User: What is the target, and where does the binder sit?

Advisor: It is a predicted transcriptional regulator from Rikenellaceae, possibly just one domain. The site is a mostly helical, hydrophobic surface with charged edges.

User: Here is the target: MNTKITELTRGEEEIMQILWRLGDAVVNDIIARTDEPHPKYTTVATFLKILENKGFVSHTAEGKSHRYFPLIGREEYARGVMSSMLSSYFDGSLAQLVSFFSRHENISAREMDEILEIMRNAKK

And the starting 68-residue minibinder: SLEEAIEALFEVLGAPKKDRGLFLRLIRAARRWLRRYFRKQGYSDELADFYLEVFLYLLVDKIERLRQ

Predicted structure:
Amino acid sequence: MNTKITELTRGEEEIMQILWRLGDAVVNDIIARTDEPHPKYTTVATFLKILENKGFVSHTAEGKSHRYFPLIGREEYARGVMSSMLSSYFDGSLAQLVSFFSRHENISAREMDEILEIMRNAKK
Amino acid sequence: SLEEAIEALFEVLGAPKKDRGLFLRLIRAARRWLRRYFRKQGYSDELADFYLEVFLYLLVDKIERLRQ
């Protein structure tokens, strides 16, 4: 757990997951979708400011408030996270990825060799 | 869906049905690990499974590019 591979903190990503579900929202719409106890209005507004500064959201005016919407798609963000994880933890190596998860499920060395051989032949 | 991603992976691997069980064991290991990883950060298993689906499509793309 030495290096976080996501750009967003937990609180920031929670806000984004709600926005991606809603499409666009004002702060109170976002609050209504959080688990109890609900965050304060100012807390969510602060996260949205941070997200805007990071380029994840923008807003339009809606009366005296702002209606926020995502600039980066949910799948687009997830691809970045998973691509970074593959590079950081497995050095882009399919063999290291297979070895890592094989140990987690007690897959034998012989079974691991079979998996790697199939993957190697798929390259052809 | 996750099922669609798994089928896409089997297709690009050219894996016969006899090898499917072994790859499914590997995929289940990855799901368990990702669920644990994201759970420690406070995320739902549903979100972790979405990340797994995306991961499998990244693997499909990587394998397809290596065949060129």

Advisor: The binder's second and third helices cover target M82, M85, F101 and I115, with target R10, E13 and K123 at the margins. All structures and binding effects here are computational predictions, with no experimental measurements behind them.

User: Each round changes the parent, the best binder so far. What does L66E do?

Advisor: L66, in the third helix, rests against target K123. The substitution is computed to be favorable and joins the parent. Glutamate keeps that contact and adds a salt bridge, probably suiting the lysine better. Binder D61 also pairs with target R79.

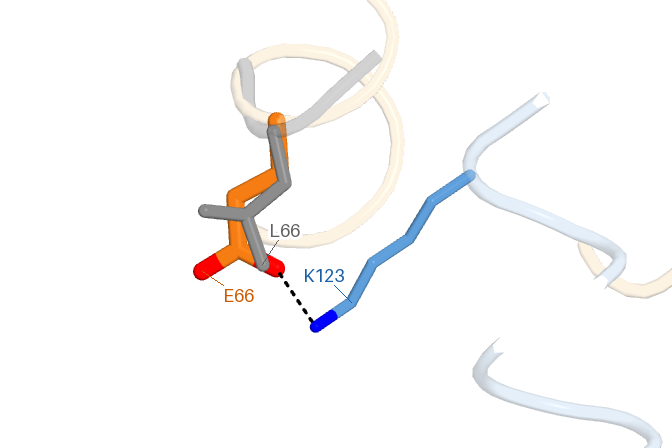
L66E near target K123, with the old side chain gray, the new one orange and target residues blue. These views use one predicted model apiece and draw its polar contacts as dashes; the text counts only contacts that most of the models share.

User: And L13A?

Advisor: L13, in the first helix, leans on target M119. By the model, this variant is less likely to bind. Alanine only grazes target I118 and A122, apparently too short to cover the methionine.

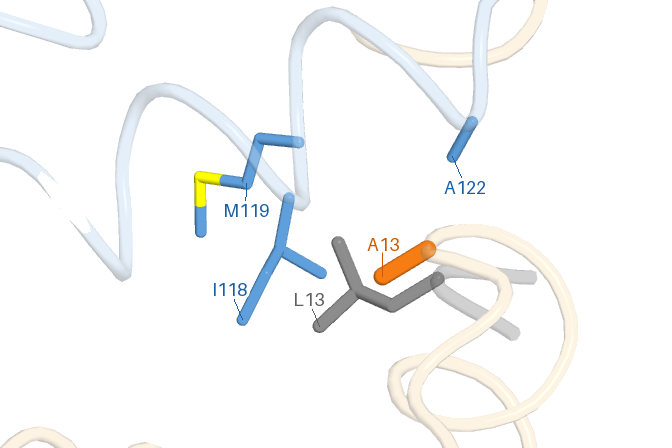
L13A with target I118, M119 and A122.

User: What about A30R/Q41D/G42D/R67Y?

Advisor: A30 meets target F101, Q41 and G42 adjoin target R10, and R67 hydrogen-bonds to target A122's backbone. The set is computed to be strongly unfavorable, with no reliable placement of the binder. Arginine may crowd F101, but no substitution is isolated.

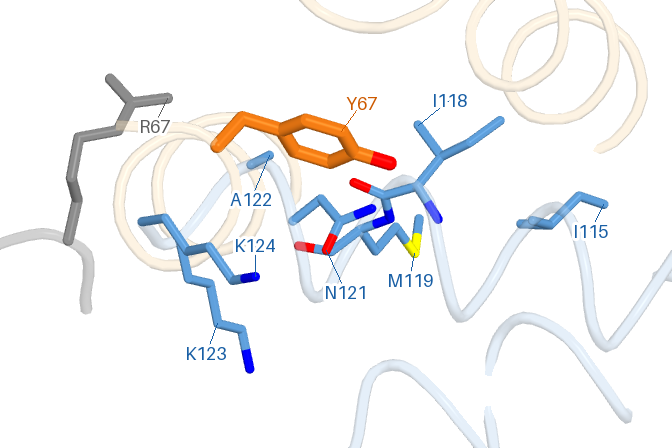
R67Y overlaid on the parent's pose, near target M119, A122 and K123.

User: A29R/L34R/F50L/L58F?

Advisor: A29 touches target F101 and E105, L34 target M85, F50 target R74, E75 and A78, and L58 target R79, M82 and S83. The model makes binding much less likely. The binder shifts pose, with R34 pairing with target E111 and F58 reaching target F101. Charge on a hydrophobic face may contribute.

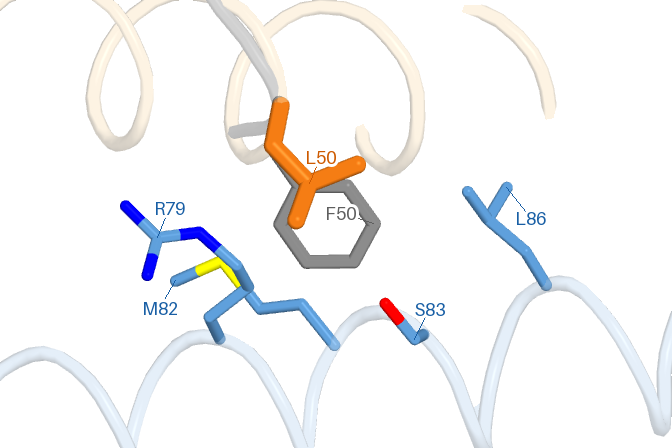
F50L with target R79, M82, S83 and L86, the parent overlaid on the variant's pose.

User: R67N alone?

Advisor: R67 bonds to target A122's backbone and lies against K123. The computed effect is neutral, so the parent stays. Asparagine bonds to the backbone of both, suggesting the positive charge is dispensable.

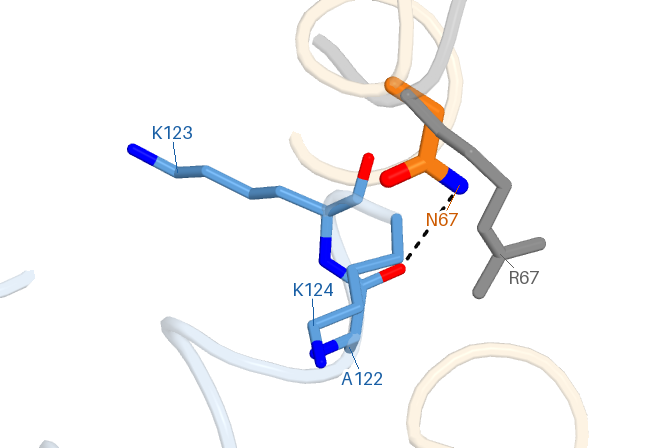
R67N with target A122, K123 and K124.

User: How about Y37F/Y43R/E66Q/R67H?

Advisor: Y37 contacts target M85 and bonds to T3's backbone, while Y43 hydrogen-bonds to target E13. E66 and R67 hold target K123 and A122. Together these substitutions are computed to be unfavorable. F37 loses steady contact and Q66 loses the salt bridge, possibly outweighing R43's new pairing with E13.

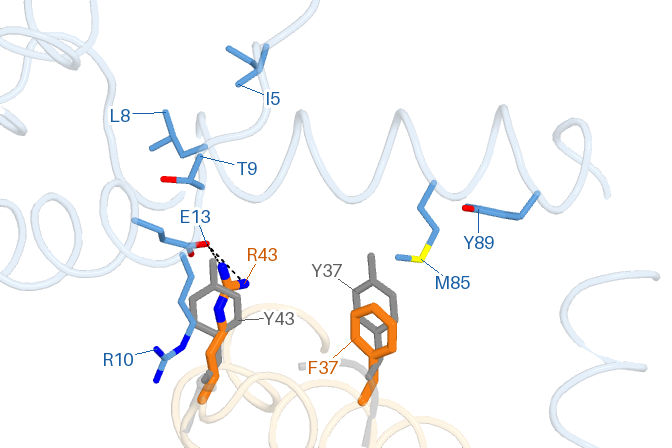
Y43R and Y37F with target R10, E13 and M85.

User: D61E?

Advisor: D61, in the third helix, forms a salt bridge with target R79. Predicted binding is essentially unchanged. The longer acid makes the same bridge.

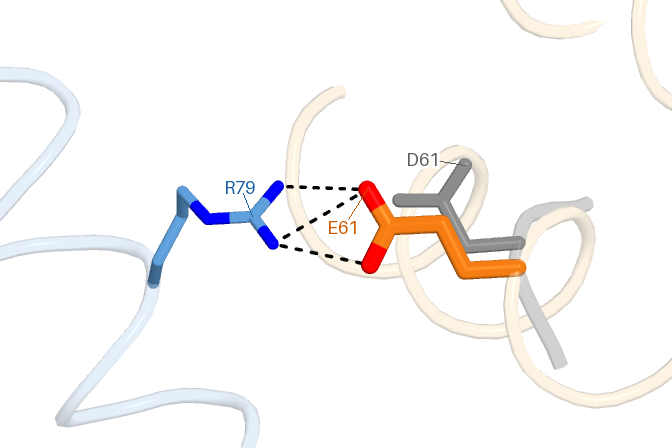
D61E with target R79.

User: Q41D/Y57F?

Advisor: Q41, ending the second helix, brushes target R10, while Y57 has no steady contact. This variant is more likely to bind, by the model, and becomes the parent. D41's backbone bonds to R10, and F57 grazes target R79. An acid may suit the arginine's surroundings, but either substitution could be responsible.

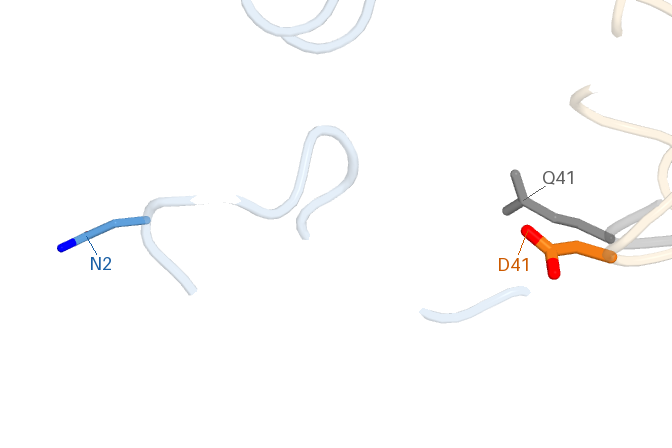
Q41D with target N2.

User: F38Y/L59V/K62M/R67N?

Advisor: F38 touches target M82, L59 and K62 adjoin target L94, and R67 bonds to target A122. The combination is computed to be favorable, and all four carry forward. Y38 keeps M82, V59 grazes target L94 and L97, and N67 keeps A122 while adding a backbone bond with target K124. M62 nestles against target L86, G92 and L94, plausibly suiting that greasy patch better than lysine, though its share is unknown.

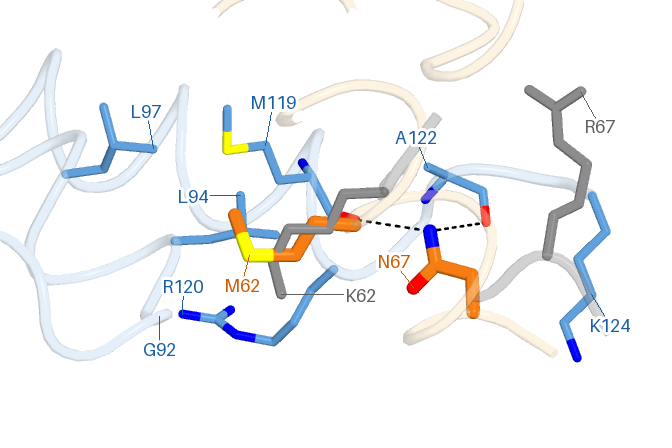
R67N and K62M with target G92, L94, A122 and K124.

User: L13M/A29K/I63V/N67W?

Advisor: L13 meets target M119, A29 target F101 and E105, I63 target L94, and N67 target A122. Binding becomes far less likely, by the model. W67 spreads across the target but loses the hydrogen bonds, M13 only skims M119, and K29 leaves F101, as does binder L26. Weakened hydrophobic packing may be the cost.

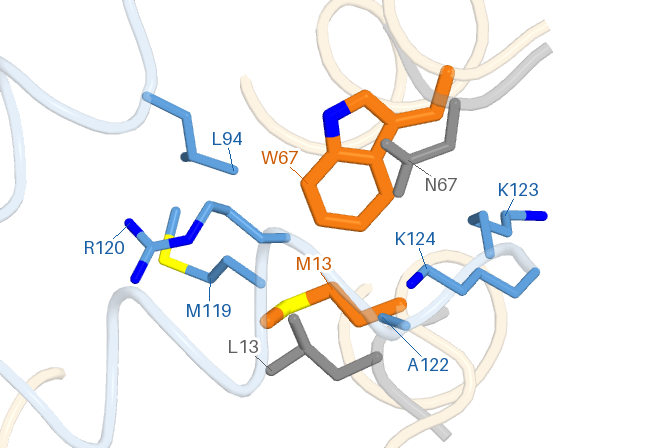
N67W and L13M with target L94, M119, A122 and K123.

User: L47E/D61E?

Advisor: L47 rests on target Q17, and D61 now has no steady partner. The pair is computed to be neutral and is not kept. E47 and E61 form salt bridges with target R10 and R79, while D41 loses its bond to R10, perhaps offsetting them.

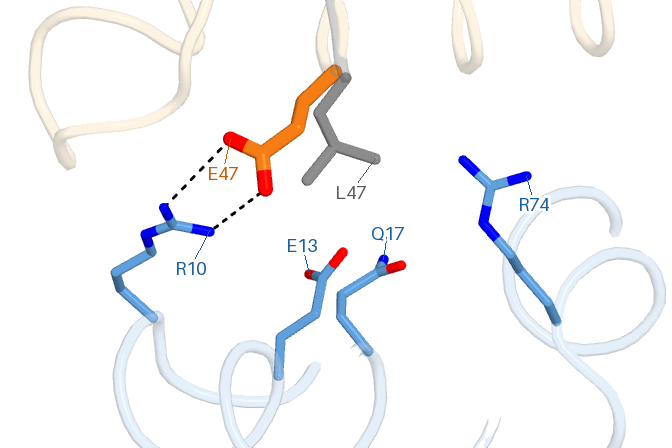
L47E with target R10, E13, Q17 and R74.

User: And D61E by itself on this parent?

Advisor: Starting from the unpaired D61, the prediction again hardly moves. E61 reaches target R79, but such a bridge may barely repay the cost of shedding water.

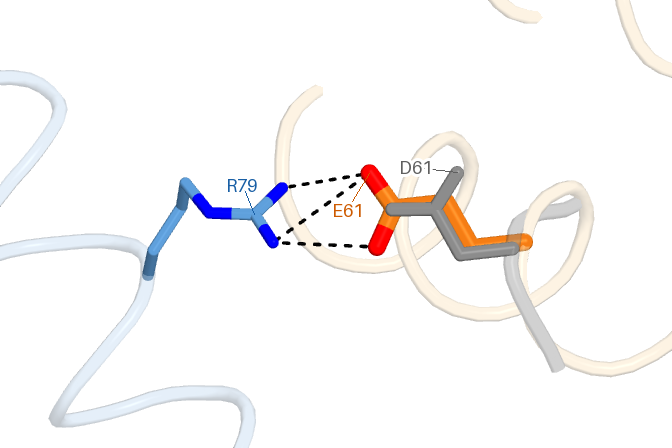
D61E beside target R79.

User: D19E/D41R?

Advisor: D19 touches target I118, and D41's backbone bonds to target R10. The model finds binding about equally likely, so the parent stands. E19 keeps I118 but nears target E114, and R41 brushes R10. Both like-charge encounters seem tolerated.

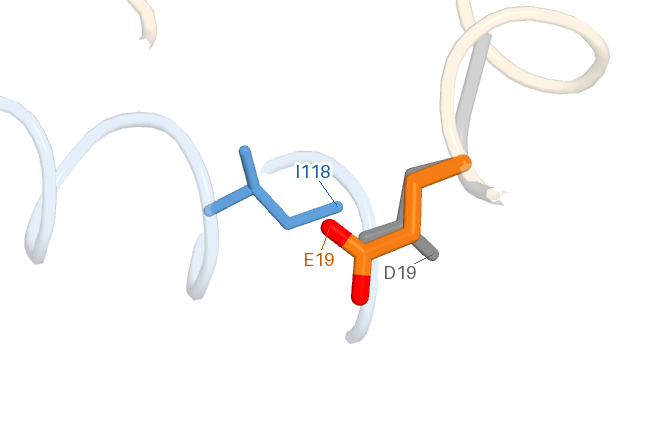
D19E with target I118.

User: E11R/L13A/D41R/E66L?

Advisor: E11 has no steady contact, L13 covers target M119, D41 bonds to target R10, and E66 now lies against target L94. This set is computed to be unfavorable. R11 stays unengaged, the other three make only glancing contacts, and binder N67 loses target A122. L13A, unfavorable alone, is a likely contributor.

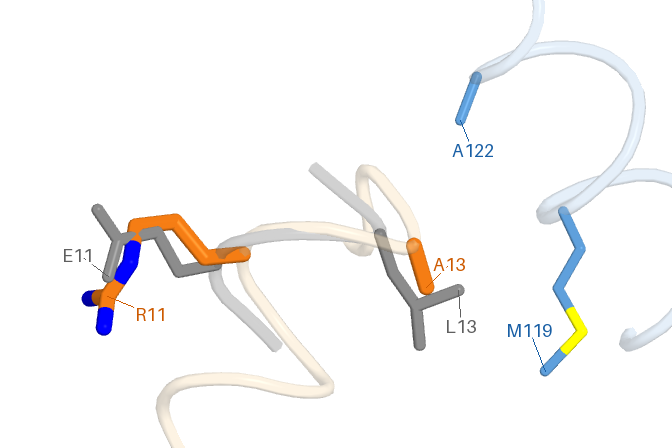
L13A and E11R with target M119 and A122.

User: K40E?

Advisor: K40, in the second helix, has no lasting target contact. Reversing its charge is computed to make no real difference, presumably because glutamate finds no partner either.

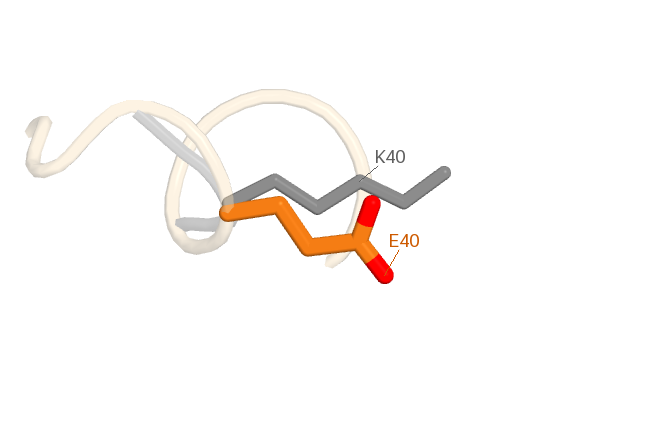
K40E, with no target residue close enough to draw.

User: G42W/F50Q?

Advisor: G42, in the loop, bonds through its backbone to target R10, and F50 lies across target R74, E75 and A78. The pair is computed to be strongly unfavorable. W42 makes no steady contact, Q50 retains only R74, now hydrogen-bonded, and binder Y43 loses target E13. A distorted loop or the missing ring could explain it.

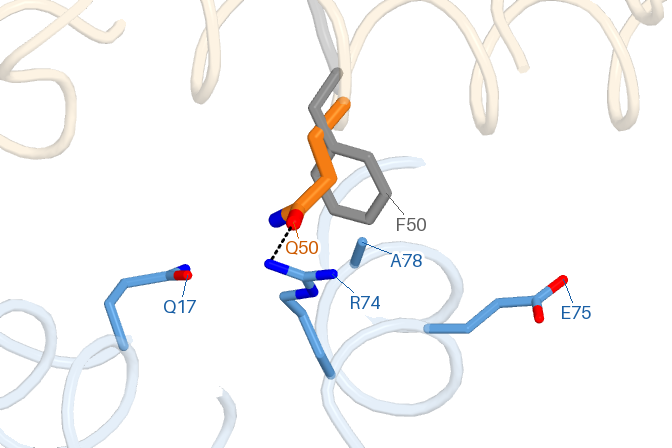
F50Q with target Q17, R74, E75 and A78.

User: A15V/Y38F/D41R/L47E?

Advisor: A15 has no steady partner, while Y38, D41 and L47 meet target M82, R10 and Q17, respectively. By the model, the variant is less likely to bind. V15 grazes target I118, F38 keeps M82, the contacts at 41 and 47 weaken, and binder N67 fits less closely against target A122. These small shifts reveal no clear cause.

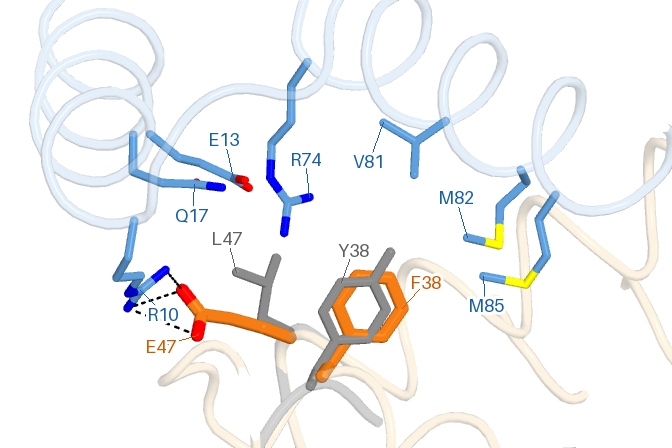
Y38F and L47E with target R10, Q17 and M82.

User: F23Y/Y38I/Y43F/N67H?

Advisor: F23 covers target I115, I118 and M119, Y38 touches target M82, and Y43 and N67 bond to target E13 and A122. The computed effect is very unfavorable. I38 and H67 keep those partners, but Y23 loses M119 and F43 lacks the hydroxyl that bonds to E13. Either loss may matter.

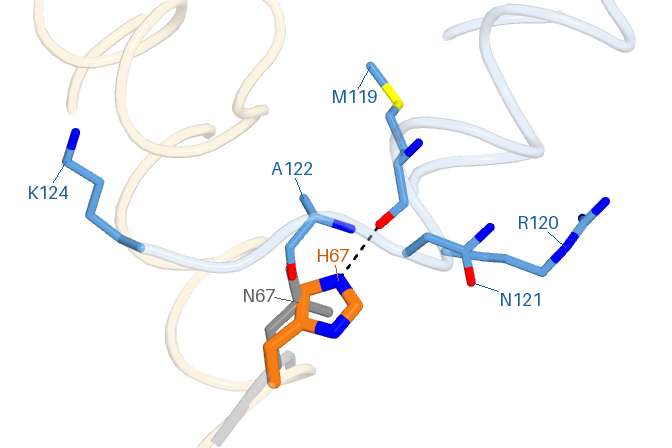
N67H with target M119, A122 and K124.

User: R32E/W33F/Y43H/I63Y?

Advisor: R32 pairs with target E105, W33 spans target M85, Y89, F100 and F101, Y43 bonds to target E13, and I63 touches target L94. The model rates this variant less likely to bind. E32 loses the salt bridge, F33 covers only F100 and F101, and H43 drops the hydrogen bond. Y63's new bond to target M119's backbone apparently cannot compensate.

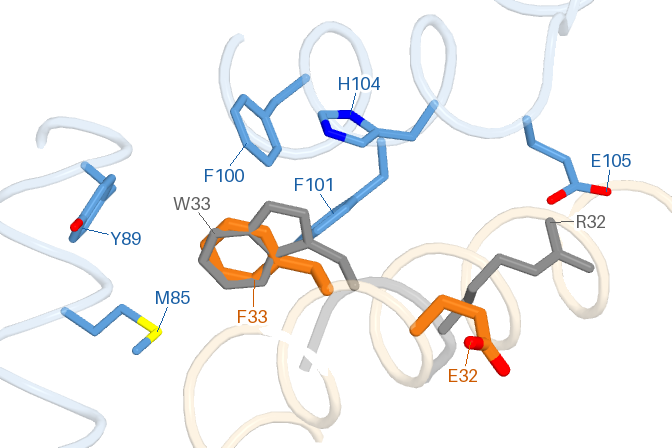
W33F and R32E with target M85, Y89, F100, F101 and E105.

User: Which design is best overall?

Advisor: The parent carrying F38Y/Q41D/Y57F/L59V/K62M/L66E/R67N. It is far more likely to bind than the start, by the model, and its interface is confidently predicted.

Its sequence is: SLEEAIEALFEVLGAPKKDRGLFLRLIRAARRWLRRYYRKDGYSDELADFYLEVFLFLVVDMIERENQ

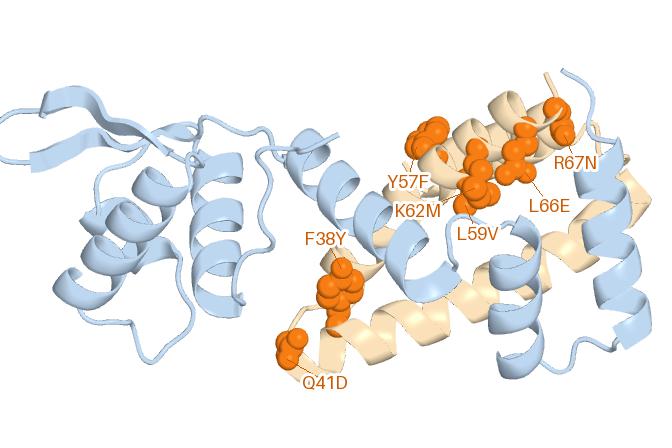
The final complex, with the target pale blue, the binder pale orange and side chains differing from the start as orange spheres.

User: What does this target want from a binder?

Advisor: The predictions favor broad hydrophobic coverage. Binder L13 and F23 cover target M119, while L26 and the small A29 and A30 fit against target F101. W33 and L34 meet target M85, F50 lies over target A78, and F55, L58 and M62 line the stretch from target M82 to L94.

At the edges, the favored design has Y43's hydroxyl on target E13, R32 on target E105, G42 beside target R10 and N67 bonding to the target's tail. Glutamate is preferred to leucine at 66, although its salt bridge does not persist. Extra bridges from 47 or 61 bring no predicted gain.

The predictions argue against shrinking L13. They also caution against long, charged side chains at 29, 30 or 34 and against replacing F23, W33, G42, Y43 or F50, though those changes appear only in combinations, so their individual costs remain uncertain.